The starting design was a 66-residue helical minibinder against a SKP1-like protein from Juglandaceae.

Target sequence: MADNGVNTKVEAVSEASTETIELITEDGGVFDVDKPVAMEFLILKSFYEDEDRVFDKTSIRLPNVKQLELSKVIEYCTRALEFGAKSAAAAGDKDAERMVRQEREGFEAEFVDKLSNEMLKELILAVNFLHVKEMLDFLIRSVANRIRNRSVAYVRQFFDIENDFTPQEEDQIHQENAWAFEGVDAD

Starting design: MDILIKVLINSQFKIGEFKKMGKKKALEKLDKMYKYAKKRAGDYQLAQIVLDKQYEFLKKEIEKMQ

Predicted complex (target, then binder):
């Protein structure tokens, strides 16, 4: 078969070991997704746990997800399942467990490092719509890491919100939660 | 609401400080901040998602005390 990429390799493995589900994004992207990966999208779970099976096909339209976001969701979920399997195989071997953990941490760091703030926010919305629990937790941790040493003004810009507190309200919150502002930003 | 999001997010990096007030008081403070932040966030879906997940995380960490 003329499969020449990582997606192509994943698709080939899927065809050899599991059936796939066709997902069609709002902007017309078409993805053949391994069933185990698709089952991480809990919004789809009703189609496979209902005894009244999805009628006559495995093609599902996703009205609130675009292809760029879905491709990244599939990438993360595919790797997360691989790391889960590696962790299970490494159980009881401290060196193997450490290696799997380090490999996953490296993947997650590189995955997030490639994301602009805008892409991170769009992924959160897509992942929330799809109900991908593990990935949503990861993305929220990633937001926390980006904000950790940043000012309130940075947070305002990240979320595209206006300051709706008075100076007095801000001072009160600051005083009651001093630890939250111990960042090292010199600005 | 920007300052409340910062407080809730940064509390995970300073969970020991949050826990120093005692389990009961920490949960009460967390609940008050969460409810206030959710009300101020209104219909802003991204903020609501972040607040919910952060609340879930912090609550679980505080409840693990003892």
């Amino acid at each position: 078969m003329a499969d020449n990429g990582v997606n192509t390799k994943v698709e080939a493995v899927s065809e050899a070991s599991t059936e796939t589900i066709e997902l069609i994004t709002e902007d017309g992207g078409v993805f053949d997704v391994d069933k185990p990966v698709a089952m991480e999208f809990l919004i789809l779970k009703s189609f496979y746990e209902d005894e009244d099976r999805v009628f006559d096909k495995t093609s599902i339209r996703l009205p609130n997800v675009k292809q760029l976001e879905l491709s990244k969701v599939i990438e993360y979920c595919t790797r997360a399942l691989e790391f889960g399997a590696k962790s299970a195989a490494a159980a009881g071997d401290k060196d193997a467990e450490r290696m799997v953990r380090q490999e996953r941490e490296g993947f997650e760091a590189e995955f997030v490092d490639k994301l602009s703030n805008e892409m991170l926010k769009e992924l959160i919305l897509a992942v929330n719509f799809l109900h991908v629990k593990e990935m949503l937790d990861f993305l929220i941790r990633s937001v926390a890491n980006r904000i950790r040493n940043r000012s309130v003004a940075y947070v305002r810009q990240f979320f595209d919100i206006e300051n709706d507190f008075t100076p007095q309200e801000e001072d009160q919150i600051h005083q009651e939660n001093a630890w939250a502002f111990e960042g090292v930003d010199a600005d | 609401m920007d300052i409340l999001i910062k407080v809730l997010i940064n509390s995970q990096f300073k969970i020991g400080e949050f826990k120093k007030m005692g389990k009961k008081k920490a949960l009460e403070k967390l609940d008050k901040m969460y409810k206030y932040a959710k009300k101020r966030a209104g219909d802003y879906q991204l903020a609501q998602i972040v607040l919910d997940k952060q609340y879930e995380f912090l609550k679980k960490e505080i409840e693990k005390m003892q």

The binder's first helix lay among target V152, V155, F165, I173 and F181, its second rested against W179, its third reached D164 and F165, and its fourth ran along I124, L136 and I140. Residues numbered above 120 are the target's. All structures and binding outcomes here were computed, and none was measured. Each variant was built on the template, the best design up to that point.

## Variant 1: L4→Y + F13→L + L46→N

L4 touched target F165 and I173, F13 met A144 and R148, and L46 lay against K121, I124 and F159. In the predictions, the swaps seemed to diminish affinity sharply. The new side chains lost F165, A144 and I124, respectively. Thinner hydrophobic contact probably hurt, though no swap was isolated.

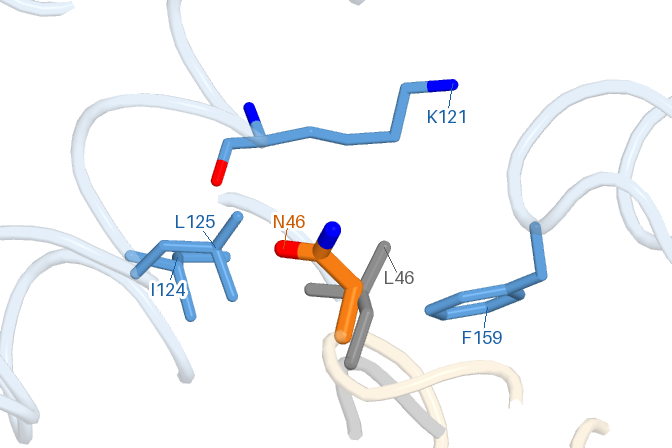
L46→N near target K121, I124, L125 and F159, with the old side chain gray, the new one orange and target residues blue. Here and below, any dashes link polar atoms that lie close in one sampled model; a bond that most other predictions lack is treated as absent in the text.

## Variant 2: V7→L

V7 sat against target N177, A180 and F181. With leucine, the modelled binder may well have held the target just as before. L7 traded A180 for W179, apparently an even exchange.

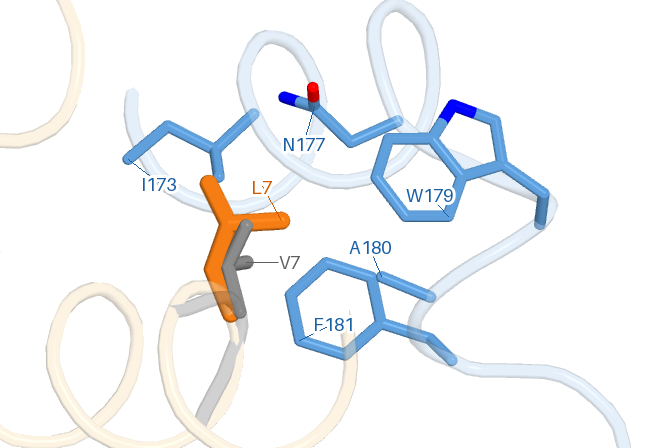
V7→L among target N177, W179, A180 and F181.

## Variant 3: Q12→Y

Q12 only grazed target A144. Predicted affinity improved, and this variant became the template. Y12 made no lasting target contact, but binder F57 settled against D137 and I140, so the benefit may have been indirect.

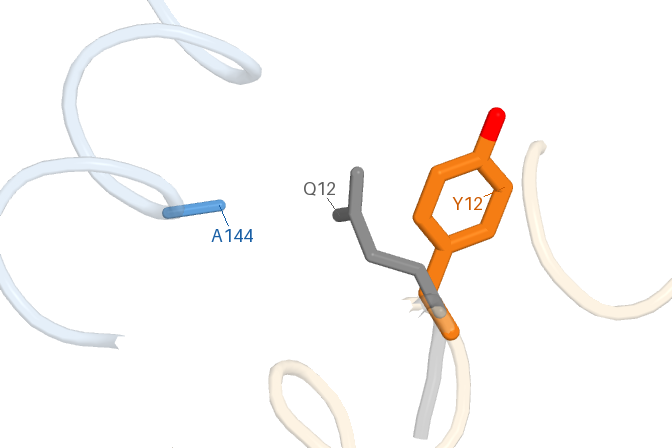
Q12→Y beside target A144.

## Variant 4: F13→Q + E17→M + R40→Y

F13 covered target A144, N145 and R148, and E17 touched W179. R40 met F165 and held D164 by a salt bridge and a backbone hydrogen bond. This variant was flagged as probably far looser than the template in the model. Q13 kept only R148, M17 stayed on W179, and Y40 lost both bonds. The lost ring at 13 was one plausible cause.

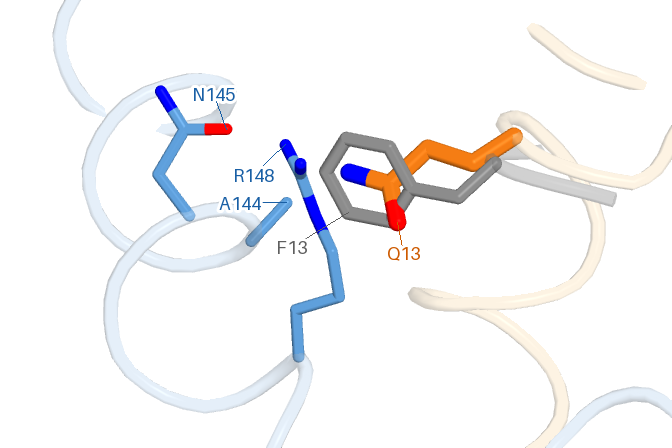
F13→Q facing target A144, N145 and R148.

## Variant 5: D2→A

D2 touched target V152 and I161 and formed a salt bridge with R156. Alanine seemed to enhance computed affinity and joined Y12 in the template. A2 touched V155 and R156, and its backbone hydrogen-bonded to D164. A small side chain may have let the helix seat more closely, outweighing the lost bridge.

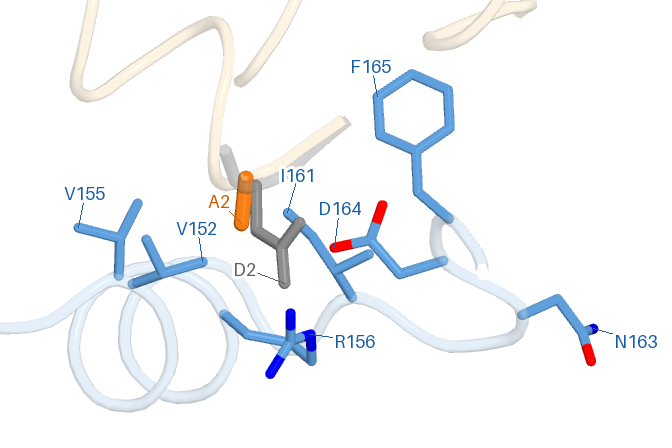
D2→A near target V155, R156 and D164.

## Variant 6: K6→F

K6 touched target V152 and F181 and hydrogen-bonded to the R150 backbone. With phenylalanine, the binder was expected to bind about as avidly as before. The ring also reached S151, V155 and V184, perhaps just repaying the lost bond.

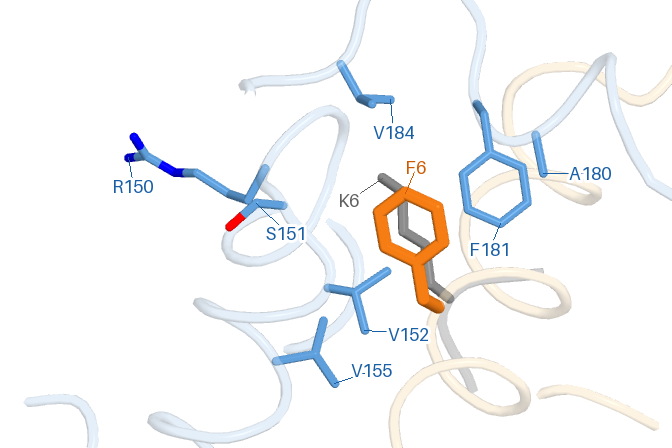
K6→F among target R150, V152, V155, F181 and V184.

## Variant 7: I9→M + S11→F + E17→F

I9 lay against target A144 and I147, S11 hydrogen-bonded to W179, and E17 touched the same tryptophan. Computed affinity was compromised. M9 added V143, F11 met W179 without the bond, and F17 had no consistent partner. The changes around W179 may have cost more than M9 offered.

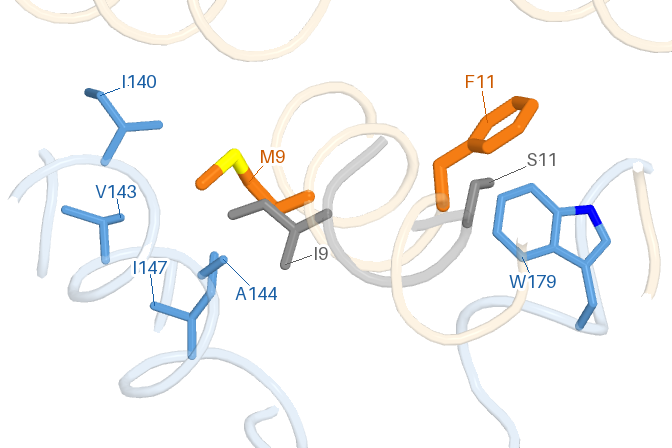
I9→M and S11→F with target V143, A144, I147 and W179.

## Variant 8: N10→H

N10 hydrogen-bonded to the backbones of target R148 and A180. The prediction flagged histidine as probably looser than the template. H10 still touched A180 but made neither bond, suggesting that its rigid ring could not match the amide's geometry.

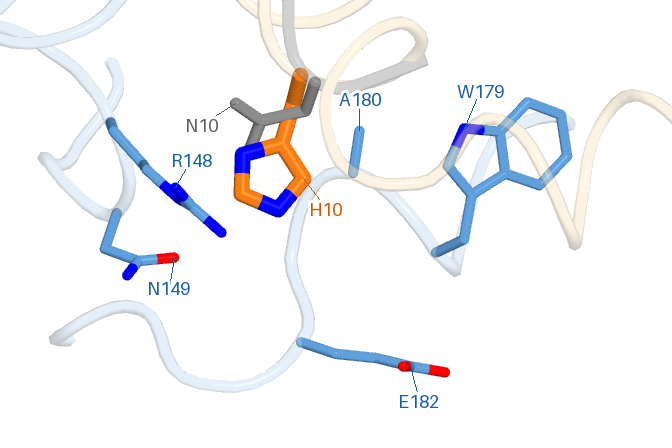
N10→H near target R148, N149 and A180.

## Variant 9: E17→R

E17 rested against target W179. Arginine seemed to leave predicted affinity intact. R17 kept that contact and added a salt bridge to E182, perhaps too exposed to water to contribute much.

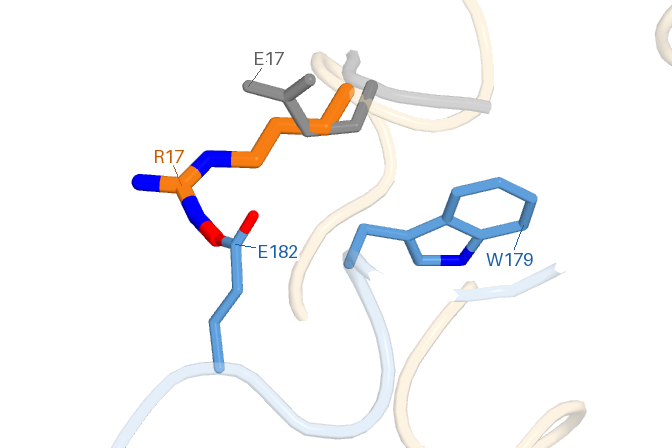
E17→R beside target W179 and E182.

## Variant 10: R40→I

In this template, R40 touched target F165 and hydrogen-bonded to the N163 backbone. With isoleucine, modelled binding may well have stayed the same. I40 kept only F165, so arginine's charge and bond appeared dispensable.

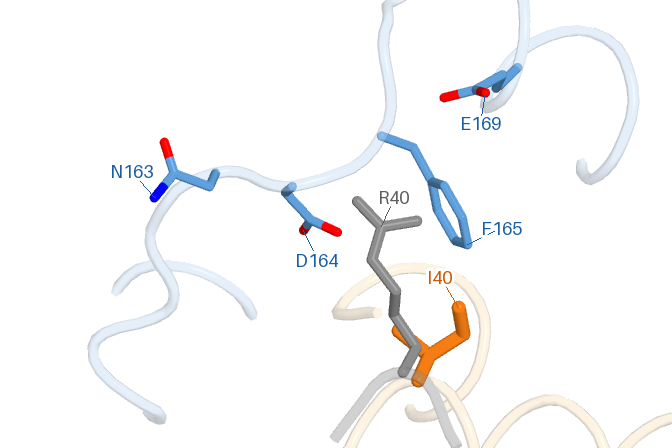
R40→I near target N163, D164 and F165.

## Variant 11: A2→M

A2 touched target V155 and R156, with its backbone bonded to D164. Predicted affinity fell. M2 reached F159 and I161, but the D164 bond disappeared and binder I5 left V155. The added bulk probably displaced the helix.

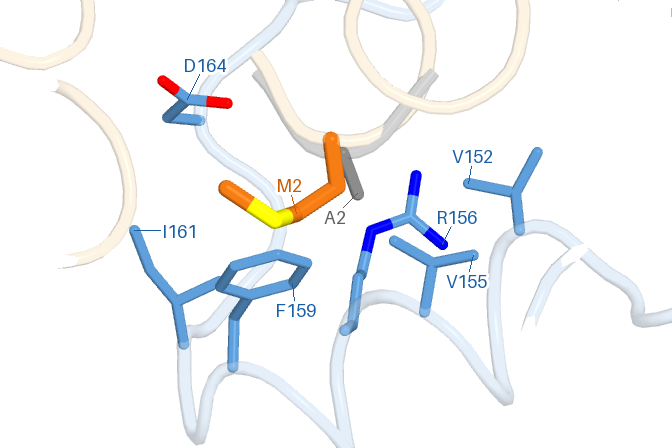
A2→M among target V155, R156, F159, I161 and D164.

## Variant 12: M1→D + A2→W + L4→W

M1 touched target I161, A2 met V155 and R156, and both backbones bonded to D164. L4 lay against F165 and I173. The model flagged this variant as probably much looser than the template. Both bonds vanished, D1 put a negative charge beside D164, W4 lost F165, and binder I5 left V155 and F159. Repulsion and crowding may both have contributed.

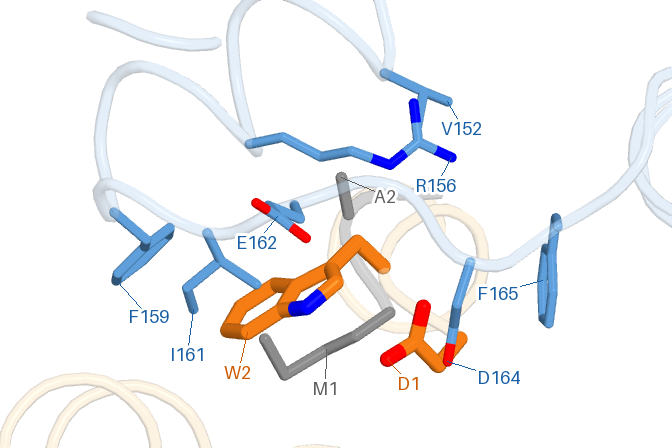
A2→W and M1→D near target R156, F159, I161 and D164.

## Variant 13: M21→Q

M21 only brushed target W179. Glutamine seemed to leave computed affinity unchanged. Q21 had no regular target contact, but there had probably been little to lose.

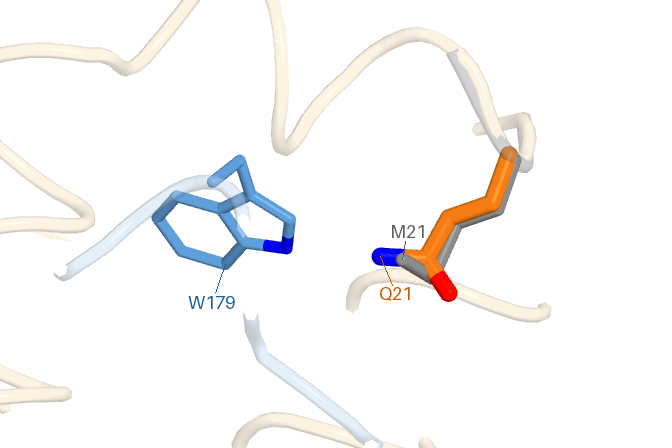
M21→Q near target W179.

## Variant 14: I49→A

I49 nestled against target I124, N128 and L136. With alanine, the binder was predicted to bind less avidly. A49 lost L136 and only skimmed I124, N128 and I140, likely leaving a largely hydrophobic patch underfilled.

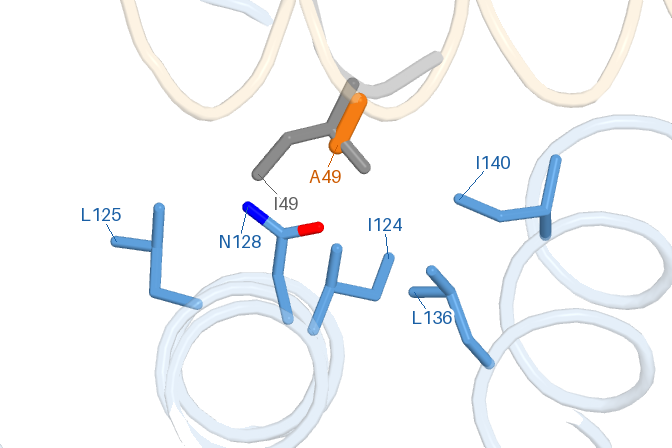
I49→A facing target I124, N128, L136 and I140.

## Variant 15: F57→L

F57 lay across target D137, I140 and R141. Modelled affinity was compromised. L57 held none of these contacts, suggesting that leucine lacked the ring's reach and breadth.

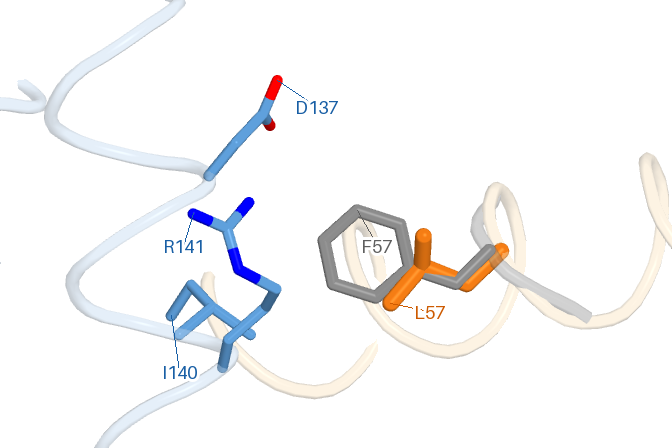
F57→L opposite target D137, I140 and R141.

## Variant 16: F18→L

F18 leaned on target W179. This variant was flagged as probably indistinguishable from the template in predicted binding. L18 kept the contact, so an aliphatic side chain apparently sufficed.

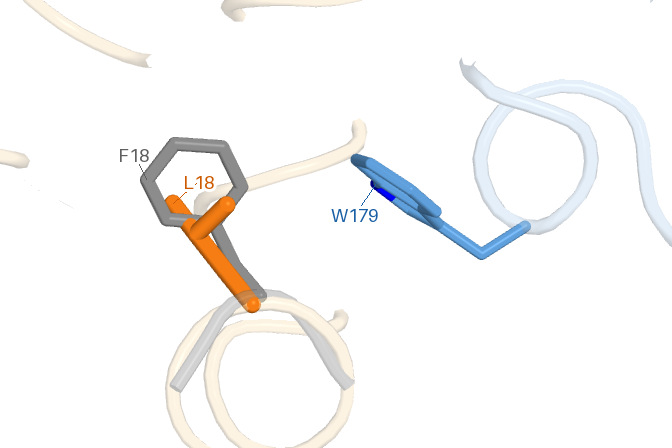
F18→L beside target W179.

## Variant 17: K6→F + N10→Q + Q54→L

K6 touched target V152 and F181 and bonded to the R150 backbone, N10 bonded to the R148 and A180 backbones, and Q54 grazed I140 and A144. Together the swaps seemed to enhance predicted affinity, and all entered the template.

F6 spread across I147, R150, S151, V152, V155, F181 and V184. Q10 kept the A180 bond and exchanged R148 for the backbone and side chain of N149, while L54 only brushed I140. K6→F alone had been neutral, so the gain probably needed at least one other swap, perhaps with the longer amide complementing the ring.

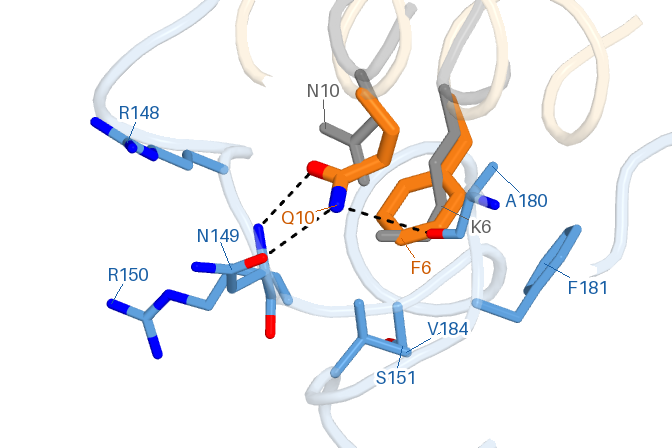
K6→F and N10→Q near target N149, R150, A180, F181 and V184.

## Variant 18: F6→Y + F13→Y + K29→W

F6 filled the site around target V152 and F181, F13 covered A144, N145 and R148, and K29 hydrogen-bonded to N177 and the E176 backbone. With these swaps, the modelled binder may well have bound just as before. Y6 lost V184 but bonded to the R150 backbone, Y13 bonded to the N145 backbone, and W29 traded E176 for W179. Gains and losses possibly cancelled.

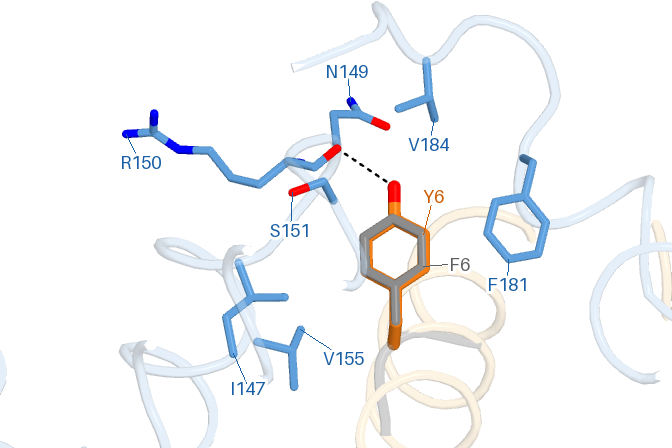
F6→Y among target I147, R150, V155, F181 and V184.

## The final design

Variant 17 was the best overall, carrying D2→A + K6→F + N10→Q + Q12→Y + Q54→L. It was predicted to bind far better than the start, with a confidently modelled interface.

Final sequence: MAILIFVLIQSYFKIGEFKKMGKKKALEKLDKMYKYAKKRAGDYQLAQIVLDKLYEFLKKEIEKMQ

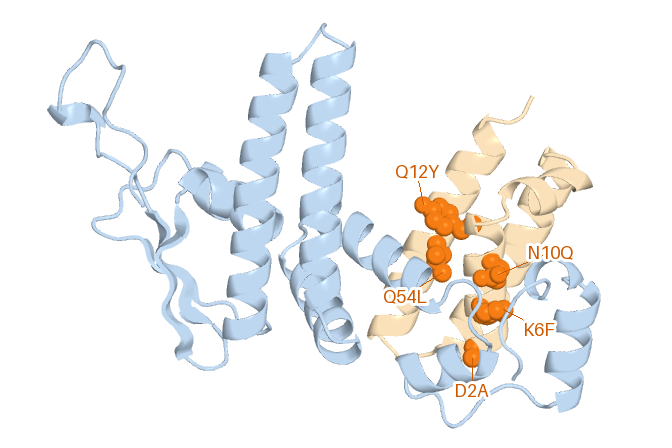
The final complex, with the target pale blue, the binder pale orange and side chains that differ from the start as orange spheres.

## What the target wants

The predictions favored a largely hydrophobic first helix, with binder I3, L4, I5, F6, V7 and I9 covering the surface from target A144 and V155 to F165 and F181. Position 2 did best as alanine, and position 10 as an amide bonding to the target backbone. The ring at 6 helped only as part of a combination, if at all, and Y12 helped without steady contact. An aromatic at 13 looked desirable, though it was never changed alone.

On the fourth helix, the predictions favored a substantial hydrophobic side chain at 49, against target I124 and L136, and a ring at 57, over I140. L46 probably mattered too. Binder positions 7, 17, 18, 21 and 40 each tolerated a single swap without gain.

The changes to avoid were bulk at 2, histidine at 10, smaller side chains at 49 or 57 and, less certainly, large rings at 4 or an acid at 1 beside target D164.